The target, a YubB ferredoxin-like domain-containing protein from Bacteroidales: MANYCDSTYKITGDASELDALIALMRKLEKEKENGTWVGHIVEALHGSSPKHLYMRGWWEELEREKDCIKFRLESAWEPLYETWDFICKKFNTLQAYFIGEEPGCEVFQKRANEEKGWFLDKFYVNACTPDGEYINEYFTDIDEAYRYIERISDTNIITAHQVEALNLTWNEENEDAYIYLHEFKEV

The starting binder, a nanobody: QVQLQESGGGLVQPGGSLRLSCAASGFTLSYGMAYWVRQAPEKGLEWVSTIRLLRGRTYYKDSVKGRFTVSRDNAKNTLYLQMNSLKPEDAAQYYCAKELGFGPSRDDDDFPFDYRGQGTQVTVSS

Predicted structure:
Amino acid sequence: MANYCDSTYKITGDASELDALIALMRKLEKEKENGTWVGHIVEALHGSSPKHLYMRGWWEELEREKDCIKFRLESAWEPLYETWDFICKKFNTLQAYFIGEEPGCEVFQKRANEEKGWFLDKFYVNACTPDGEYINEYFTDIDEAYRYIERISDTNIITAHQVEALNLTWNEENEDAYIYLHEFKEV
Amino acid sequence: QVQLQESGGGLVQPGGSLRLSCAASGFTLSYGMAYWVRQAPEKGLEWVSTIRLLRGRTYYKDSVKGRFTVSRDNAKNTLYLQMNSLKPEDAAQYYCAKELGFGPSRDDDDFPFDYRGQGTQVTVSS
Repeated sequence: MANYCDSTYKITGDASELDALIALMRKLEKEKENGTWVGHIVEALHGSSPKHLYMRGWWEELEREKDCIKFRLESAWEPLYETWDFICKKFNTLQAYFIGEEPGCEVFQKRANEEKGWFLDKFYVNACTPDGEYINEYFTDIDEAYRYIERISDTNIITAHQVEALNLTWNEENEDAYIYLHEFKEV
Repeated sequence: QVQLQESGGGLVQPGGSLRLSCAASGFTLSYGMAYWVRQAPEKGLEWVSTIRLLRGRTYYKDSVKGRFTVSRDNAKNTLYLQMNSLKPEDAAQYYCAKELGFGPSRDDDDFPFDYRGQGTQVTVSS
């Protein structure tokens, strides 16, 4: 059983290279069994699948935007950014950016593009309150995350340890309640 | 020809430690994912830990995080699971398993691994 990581990717570069890559991806979707498997791209561009690349990933919701290709990636264990870097390497101008998460194994990784404003969030609050309200909130700044947690919990929060203590308190009040604060690590 | 062989299981008291070994033969533990999984009586297989062999990144089930450590020795072609602070709920048959990670199919089976050893028994008595 693999834990599946969910990622959002944006690949930018010259329009002609973006068009070539998405045309390949669309062709694979139509022509190959399991056509969204990332390994198909690697084989098409490089002739073979290197033994050292992990390729258990499948793209979804593929879109061409003005200055990028955007898609979601479902992958085993990790966001597979090394594999997407290998794909982009076949081109002269392509660069991949992403944000990916698998909360069960505490996988939170990203590669932001500050100039384009992509994937700037650094913190993620995931919670179910004792009253049963589900919370999924993202923040660029730790203090914003702490202030948010203070508002929903009426508890003073200035450290991550205090969030851990709050989680235990909520779970004692309601066995289904939890609160987690996660940080995305830049790769 | 291709084989994984677990060893190092035994009887231990709660709070004790064991180190499991998984020796690979017929192939080299150099890429892809390797796993420790376990099976208690009357339960299905349960994932315990994963290591990405090329870069050594590790992943753990929440209930063992901080207590168990997976590692490897390239010279001996062997994977290890160091188990500390053992609890009665850790008692199980422990298996190592290997995935190559190259197929296009999204595997919906419980465990998408190519090879699995015979297992080694861990018993925690109180």

The site centred on the target's W77 and Y54, with acidic E78 and E82 facing the binder's CDR2, K51 facing CDR1, and W37, R56, W58 and E74 lying under CDR3. Numbering is sequential along each chain and follows no antibody scheme.

None of these binders was made or assayed; structures and binding effects alike are predictions. Each variant was compared with the template, the best binder up to that point.

## Variant 1: position 57

R to K at position 57 altered a CDR2 residue that only grazed the target's Q109. Neither template nor variant was predicted to be the better binder, so arginine stayed. Lysine found no steady partner, suggesting little was at stake.

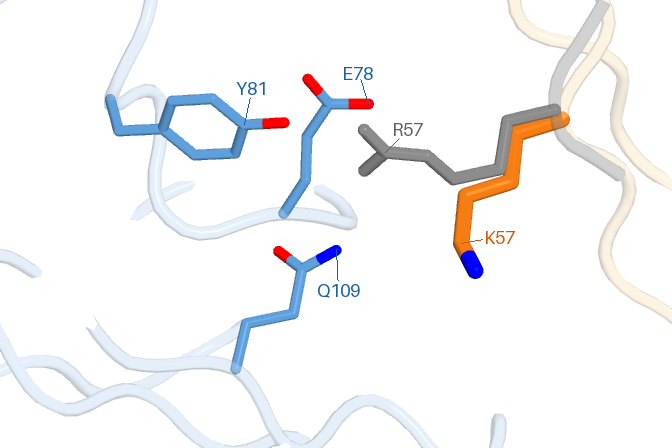
R to K at position 57, with the old side chain gray, the new orange, and target E78, Y81 and Q109 blue. Dashes in these pictures mark polar contacts in a single prediction; the text follows the consensus of the predictions, so the two can differ.

## Variant 2: position 99

E to D at position 99 shortened a CDR3 residue that hydrogen-bonded to target Y54 and formed a salt bridge with R56. Modelling suggested poorer binding. No reliable pose emerged, so insufficient reach is only a guess at the cause.

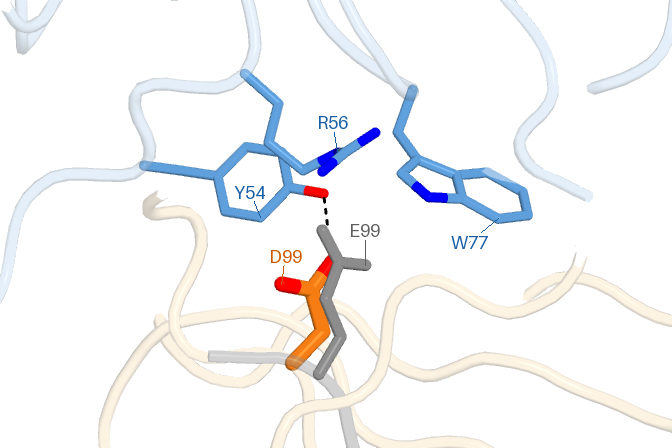
E to D at position 99, near target Y54, R56 and W77.

## Variant 3: position 52

R to N at position 52 replaced a CDR2 arginine that bridged target E78 and E82. The substitution greatly helped predicted binding and entered the template. Asparagine hydrogen-bonded to E78, while binder R57 reached target V107 and the E106 backbone. A compact, neutral residue may have relieved crowding among the loop's arginines.

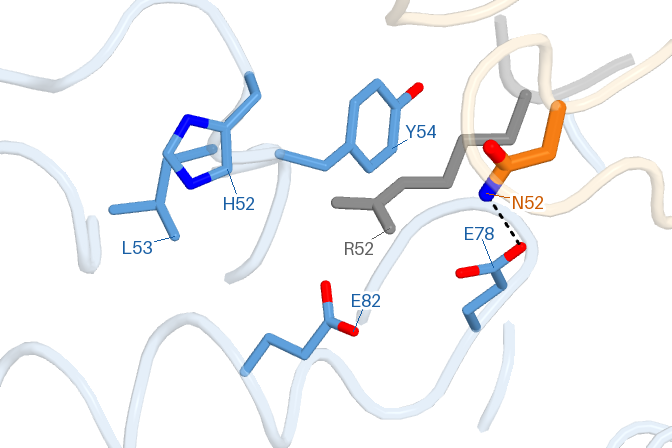
R to N at position 52, near target Y54, E78 and E82.

## Variant 4: positions 54 and 104

L to S at position 54 came with P to Y at position 104. Leucine had brushed target H52; the CDR3 proline had rested against target W37 and H40. Of the two designs, the template was the better predicted binder. Serine still brushed H52, and tyrosine traded H40 for target E33 and N34. Losing proline's rigidity may have mattered, though neither substitution was isolated.

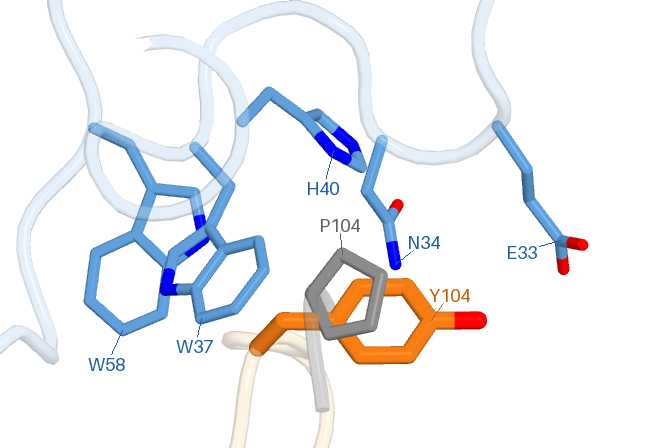
P to Y at position 104, near target E33, N34, W37 and H40.

## Variant 5: positions 101 and 102

G to V at position 101 accompanied F to Q at position 102, both in CDR3. Glycine had no stable contact, and phenylalanine had leaned on target R56. The calculation suggested better binding, and both were carried forward. Valine found no lasting partner, but glutamine lay against target Y54 and hydrogen-bonded to the L53 and M55 backbone, plausibly anchoring the loop. This variant alone could not divide the credit.

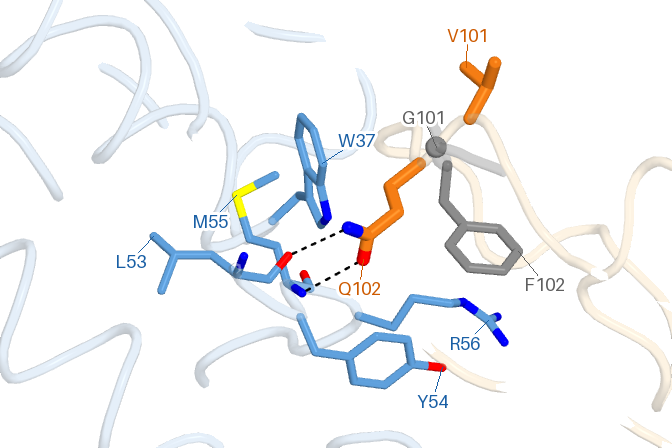
G to V at position 101 and F to Q at position 102, near target L53 through R56.

## Variant 6: position 102

Q to F at position 102 removed the amide bonded to target L53 and M55, leaving binder V101 in place. The reversal hurt predicted binding. Phenylalanine returned to target R56, and the comparison indicated that glutamine itself contributed, probably through its hydrogen bonds.

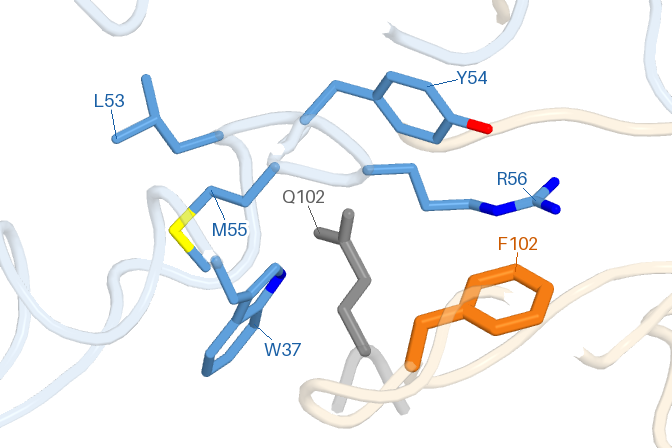
Q to F at position 102, near target L53, M55 and R56.

## Variant 7: position 102

Q to H at position 102 exchanged the same backbone-binding amide for a polar ring. The prediction favored the template. Histidine also settled against target R56, so polarity without glutamine's geometry seemed insufficient.

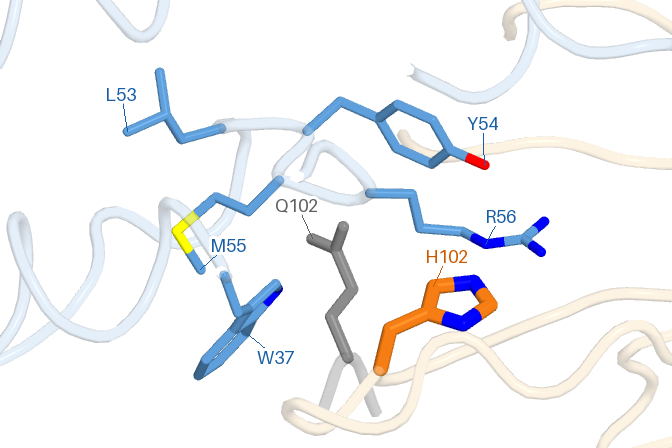
Q to H at position 102, near target L53, M55 and R56.

## Variant 8: position 102

Q to V at position 102 put a small, branched side chain where glutamine had met target L53, Y54 and M55. Modelling pointed to weaker binding. Valine merely skimmed target W37, M55 and R56, presumably lacking both reach and hydrogen-bonding groups.

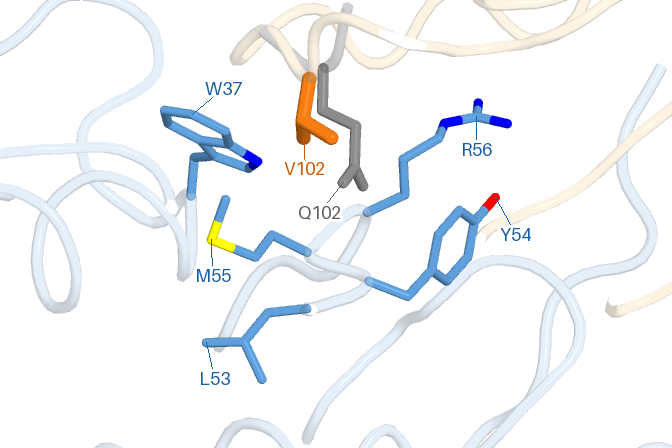
Q to V at position 102, near target W37, M55 and R56.

## Variant 9: position 103

G to T at position 103 replaced a CDR3 glycine whose backbone hydrogen-bonded to target W37. This improved computed binding and joined the template. Threonine only grazed W37, while binder R57 exchanged its bond to target E106 for salt bridges with E78 and E82. The local contacts did not explain the gain; perhaps threonine restrained the loop.

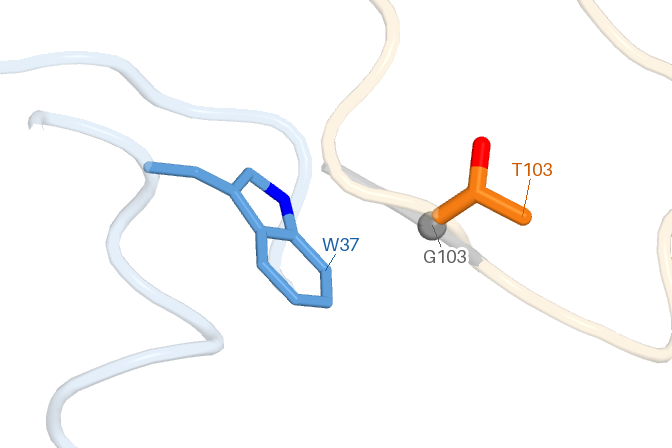
G to T at position 103, beside target W37.

## Variant 10: positions 104 and 106

P to Q at position 104 was paired with R to G at position 106. Proline had contacted target W37 and H40; arginine had lain against target W58 and bridged E74. The template was expected to bind better than the variant. Glutamine kept W37 but lost H40, and glycine gave up the salt bridge and most of the packing. Either loss could have been responsible.

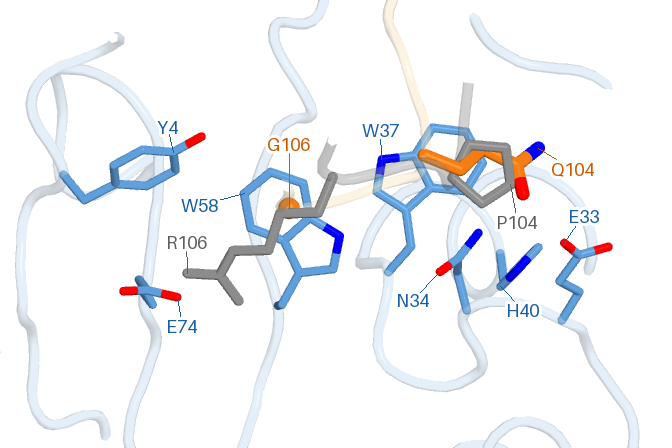
P to Q at position 104 and R to G at position 106, near target W37, H40, W58 and E74.

## Variant 11: position 31

Y to Q at position 31 removed a CDR1 ring resting on target K51 and H52. The calculation indicated poorer binding. Glutamine stayed against K51 and bonded to its backbone, which apparently did not compensate for the ring's packing.

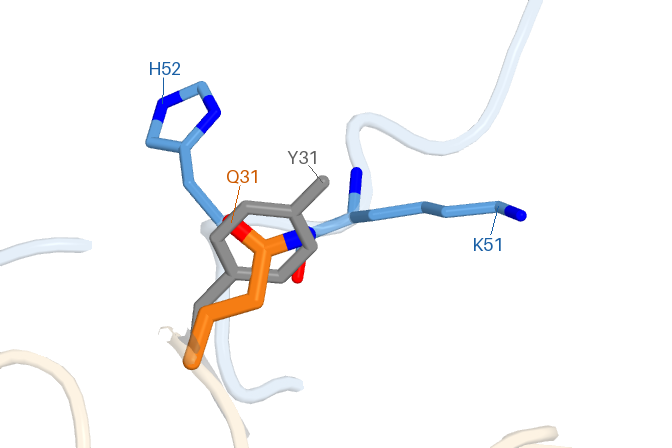
Y to Q at position 31, beside target K51 and H52.

## Variant 12: position 103

T to W at position 103 enlarged a residue in light contact with target W37. The substitution weakened predicted binding. Tryptophan only brushed target W37 and W58, so its bulk may have disturbed the loop without adding useful packing.

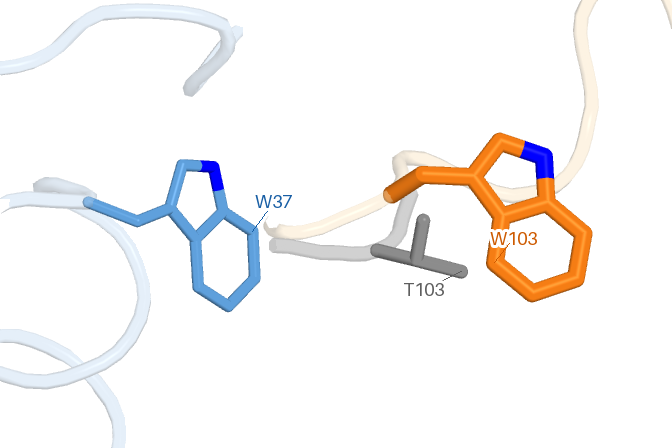
T to W at position 103, beside target W37.

## Variant 13: position 31

Y to D at position 31 put an acid in place of the ring on target K51 and H52. Neither design had a clear predicted advantage, and tyrosine stayed. Aspartate retained only K51. Attraction to that lysine might have offset the lost packing, although no salt bridge appeared.

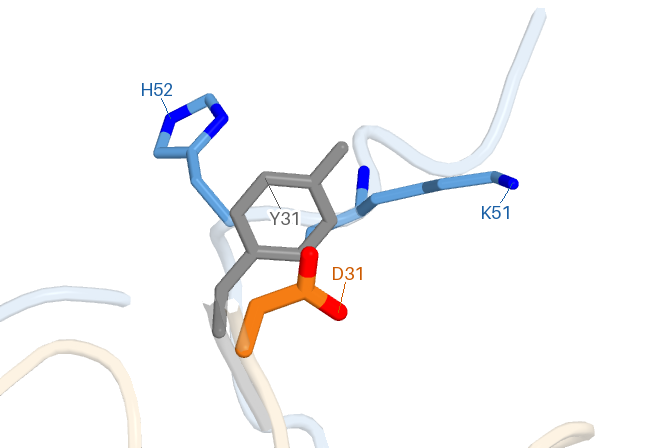
Y to D at position 31, beside target K51 and H52.

## Variant 14: positions 50 and 59

T to S at position 50 came with Y to F at position 59. Both CDR2 residues had touched target W77; tyrosine also met C105 and V107 and hydrogen-bonded to E78. Modelling suggested far poorer binding. Both replacements still touched W77, but the E78 bond and V107 contact disappeared. Tyrosine's hydroxyl was a plausible factor, though threonine's methyl went too.

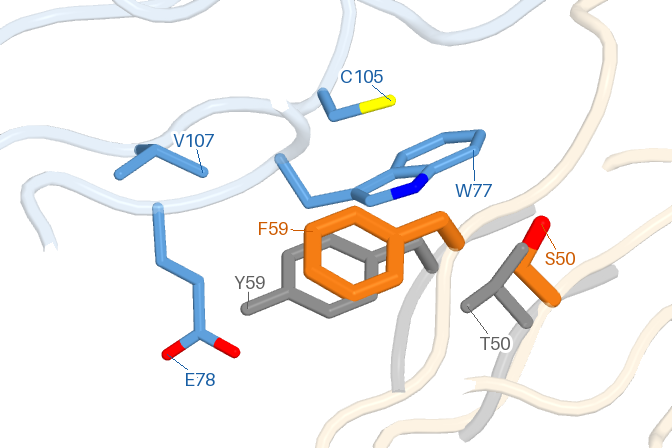
T to S at position 50 and Y to F at position 59, near target W77, E78, C105 and V107.

## Variant 15: position 57

R to N at position 57 removed the charge now bridging target E78 and E82. The substitution was roughly neutral for predicted binding and was not kept. Asparagine hydrogen-bonded to E78, implying that those salt bridges were dispensable.

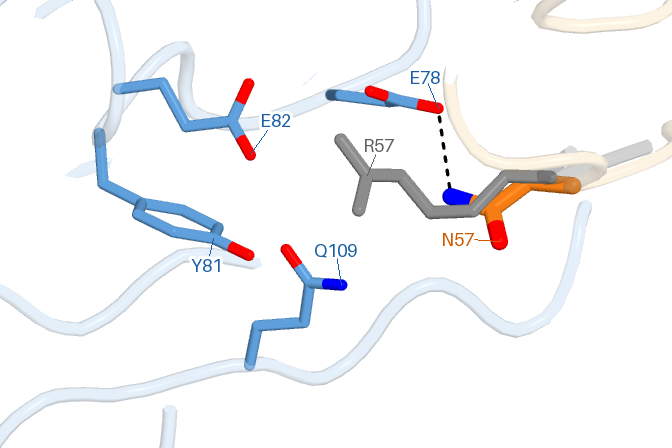
R to N at position 57, near target E78 and E82.

## Variant 16: positions 31 and 102

Y to D at position 31 and Q to F at position 102 replaced the ring on target K51 and H52 and the amide bonded to target L53 and M55. The template was by far the better predicted binder. Aspartate touched only H52; phenylalanine lay along target Y54, M55 and R56 without hydrogen bonds. As aspartate alone had been neutral, losing glutamine was the likelier cause, perhaps compounded by the pairing.

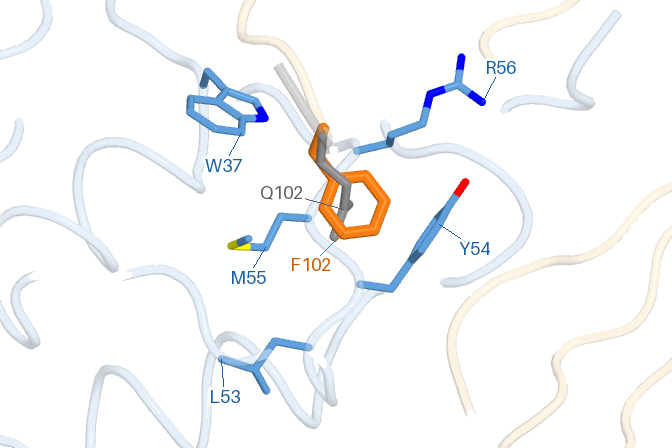
Q to F at position 102, near target Y54, M55 and R56.

## Variant 17: position 54

L to R at position 54 added charge where leucine had skimmed target H52. The calculation suggested weaker binding. Arginine bridged target E82, but binder R57 lost its salt bridges and binder Y59 left target V107. Another arginine may have unsettled CDR2 by competing for the same acids.

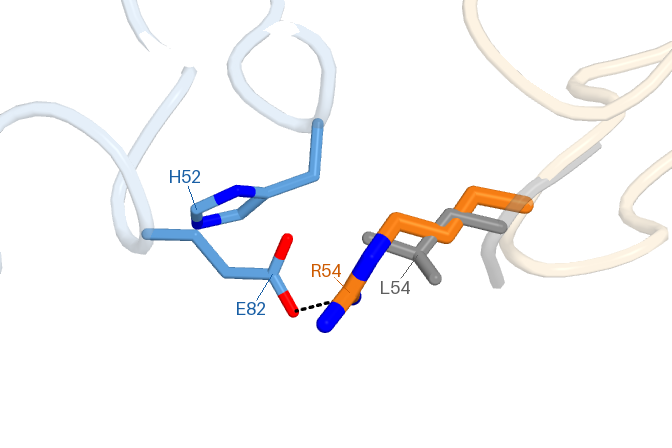
L to R at position 54, near target H52 and E82.

## Variant 18: positions 31 and 110

Y to R at position 31 accompanied D to F at position 110. Tyrosine had rested on target K51 and H52, and the CDR3 aspartate had grazed target M1 and A2. Together they sharply hurt predicted binding. Arginine bonded to the K51 backbone but brought like charges together, while phenylalanine remained peripheral. Repulsion was plausible, though neither substitution was tried alone.

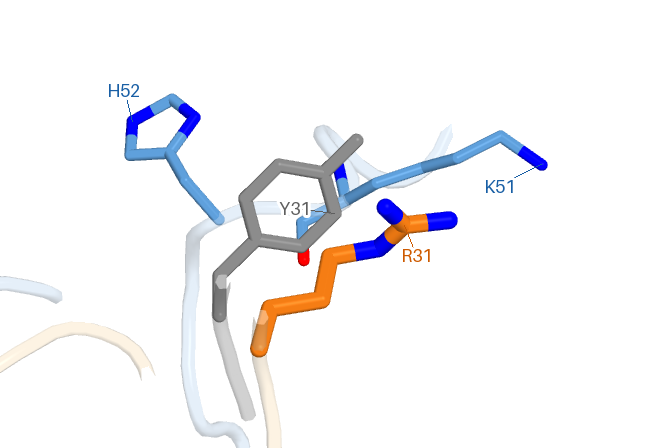
Y to R at position 31, beside target K51 and H52.

## The design and its interface

The best design was variant 9, predicted to bind far better than the start, with N52, V101, Q102 and T103 as its changed residues: QVQLQESGGGLVQPGGSLRLSCAASGFTLSYGMAYWVRQAPEKGLEWVSTINLLRGRTYYKDSVKGRFTVSRDNAKNTLYLQMNSLKPEDAAQYYCAKELVQTPSRDDDDFPFDYRGQGTQVTVSS

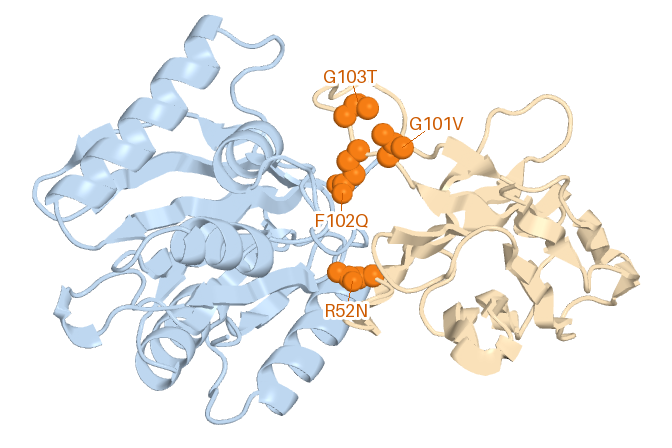
The final complex, with the target pale blue, the binder pale orange, and side chains differing from the start as orange spheres.

The predictions favor a binder that surrounds target W77 with M33, Y35, W47, T50 and Y59, and offers target E78 hydrogen bonds from a compact N52 and the Y59 hydroxyl. In CDR3, they favor glutamine at 102 to engage the target's backbone, threonine over glycine or tryptophan at 103, and glutamate over aspartate at 99. They also support keeping P104 against target W37 and R106 against target W58 and E74, although these, like T50 and Y59, were changed only in pairs.

Binder position 57 tolerated lysine or asparagine, and position 31 accepted aspartate in place of tyrosine, with glutamine faring worse. The predictions discourage arginine at 52 or 54 despite the nearby acids, rings or valine at 102, and, more tentatively, positive charge beside target K51.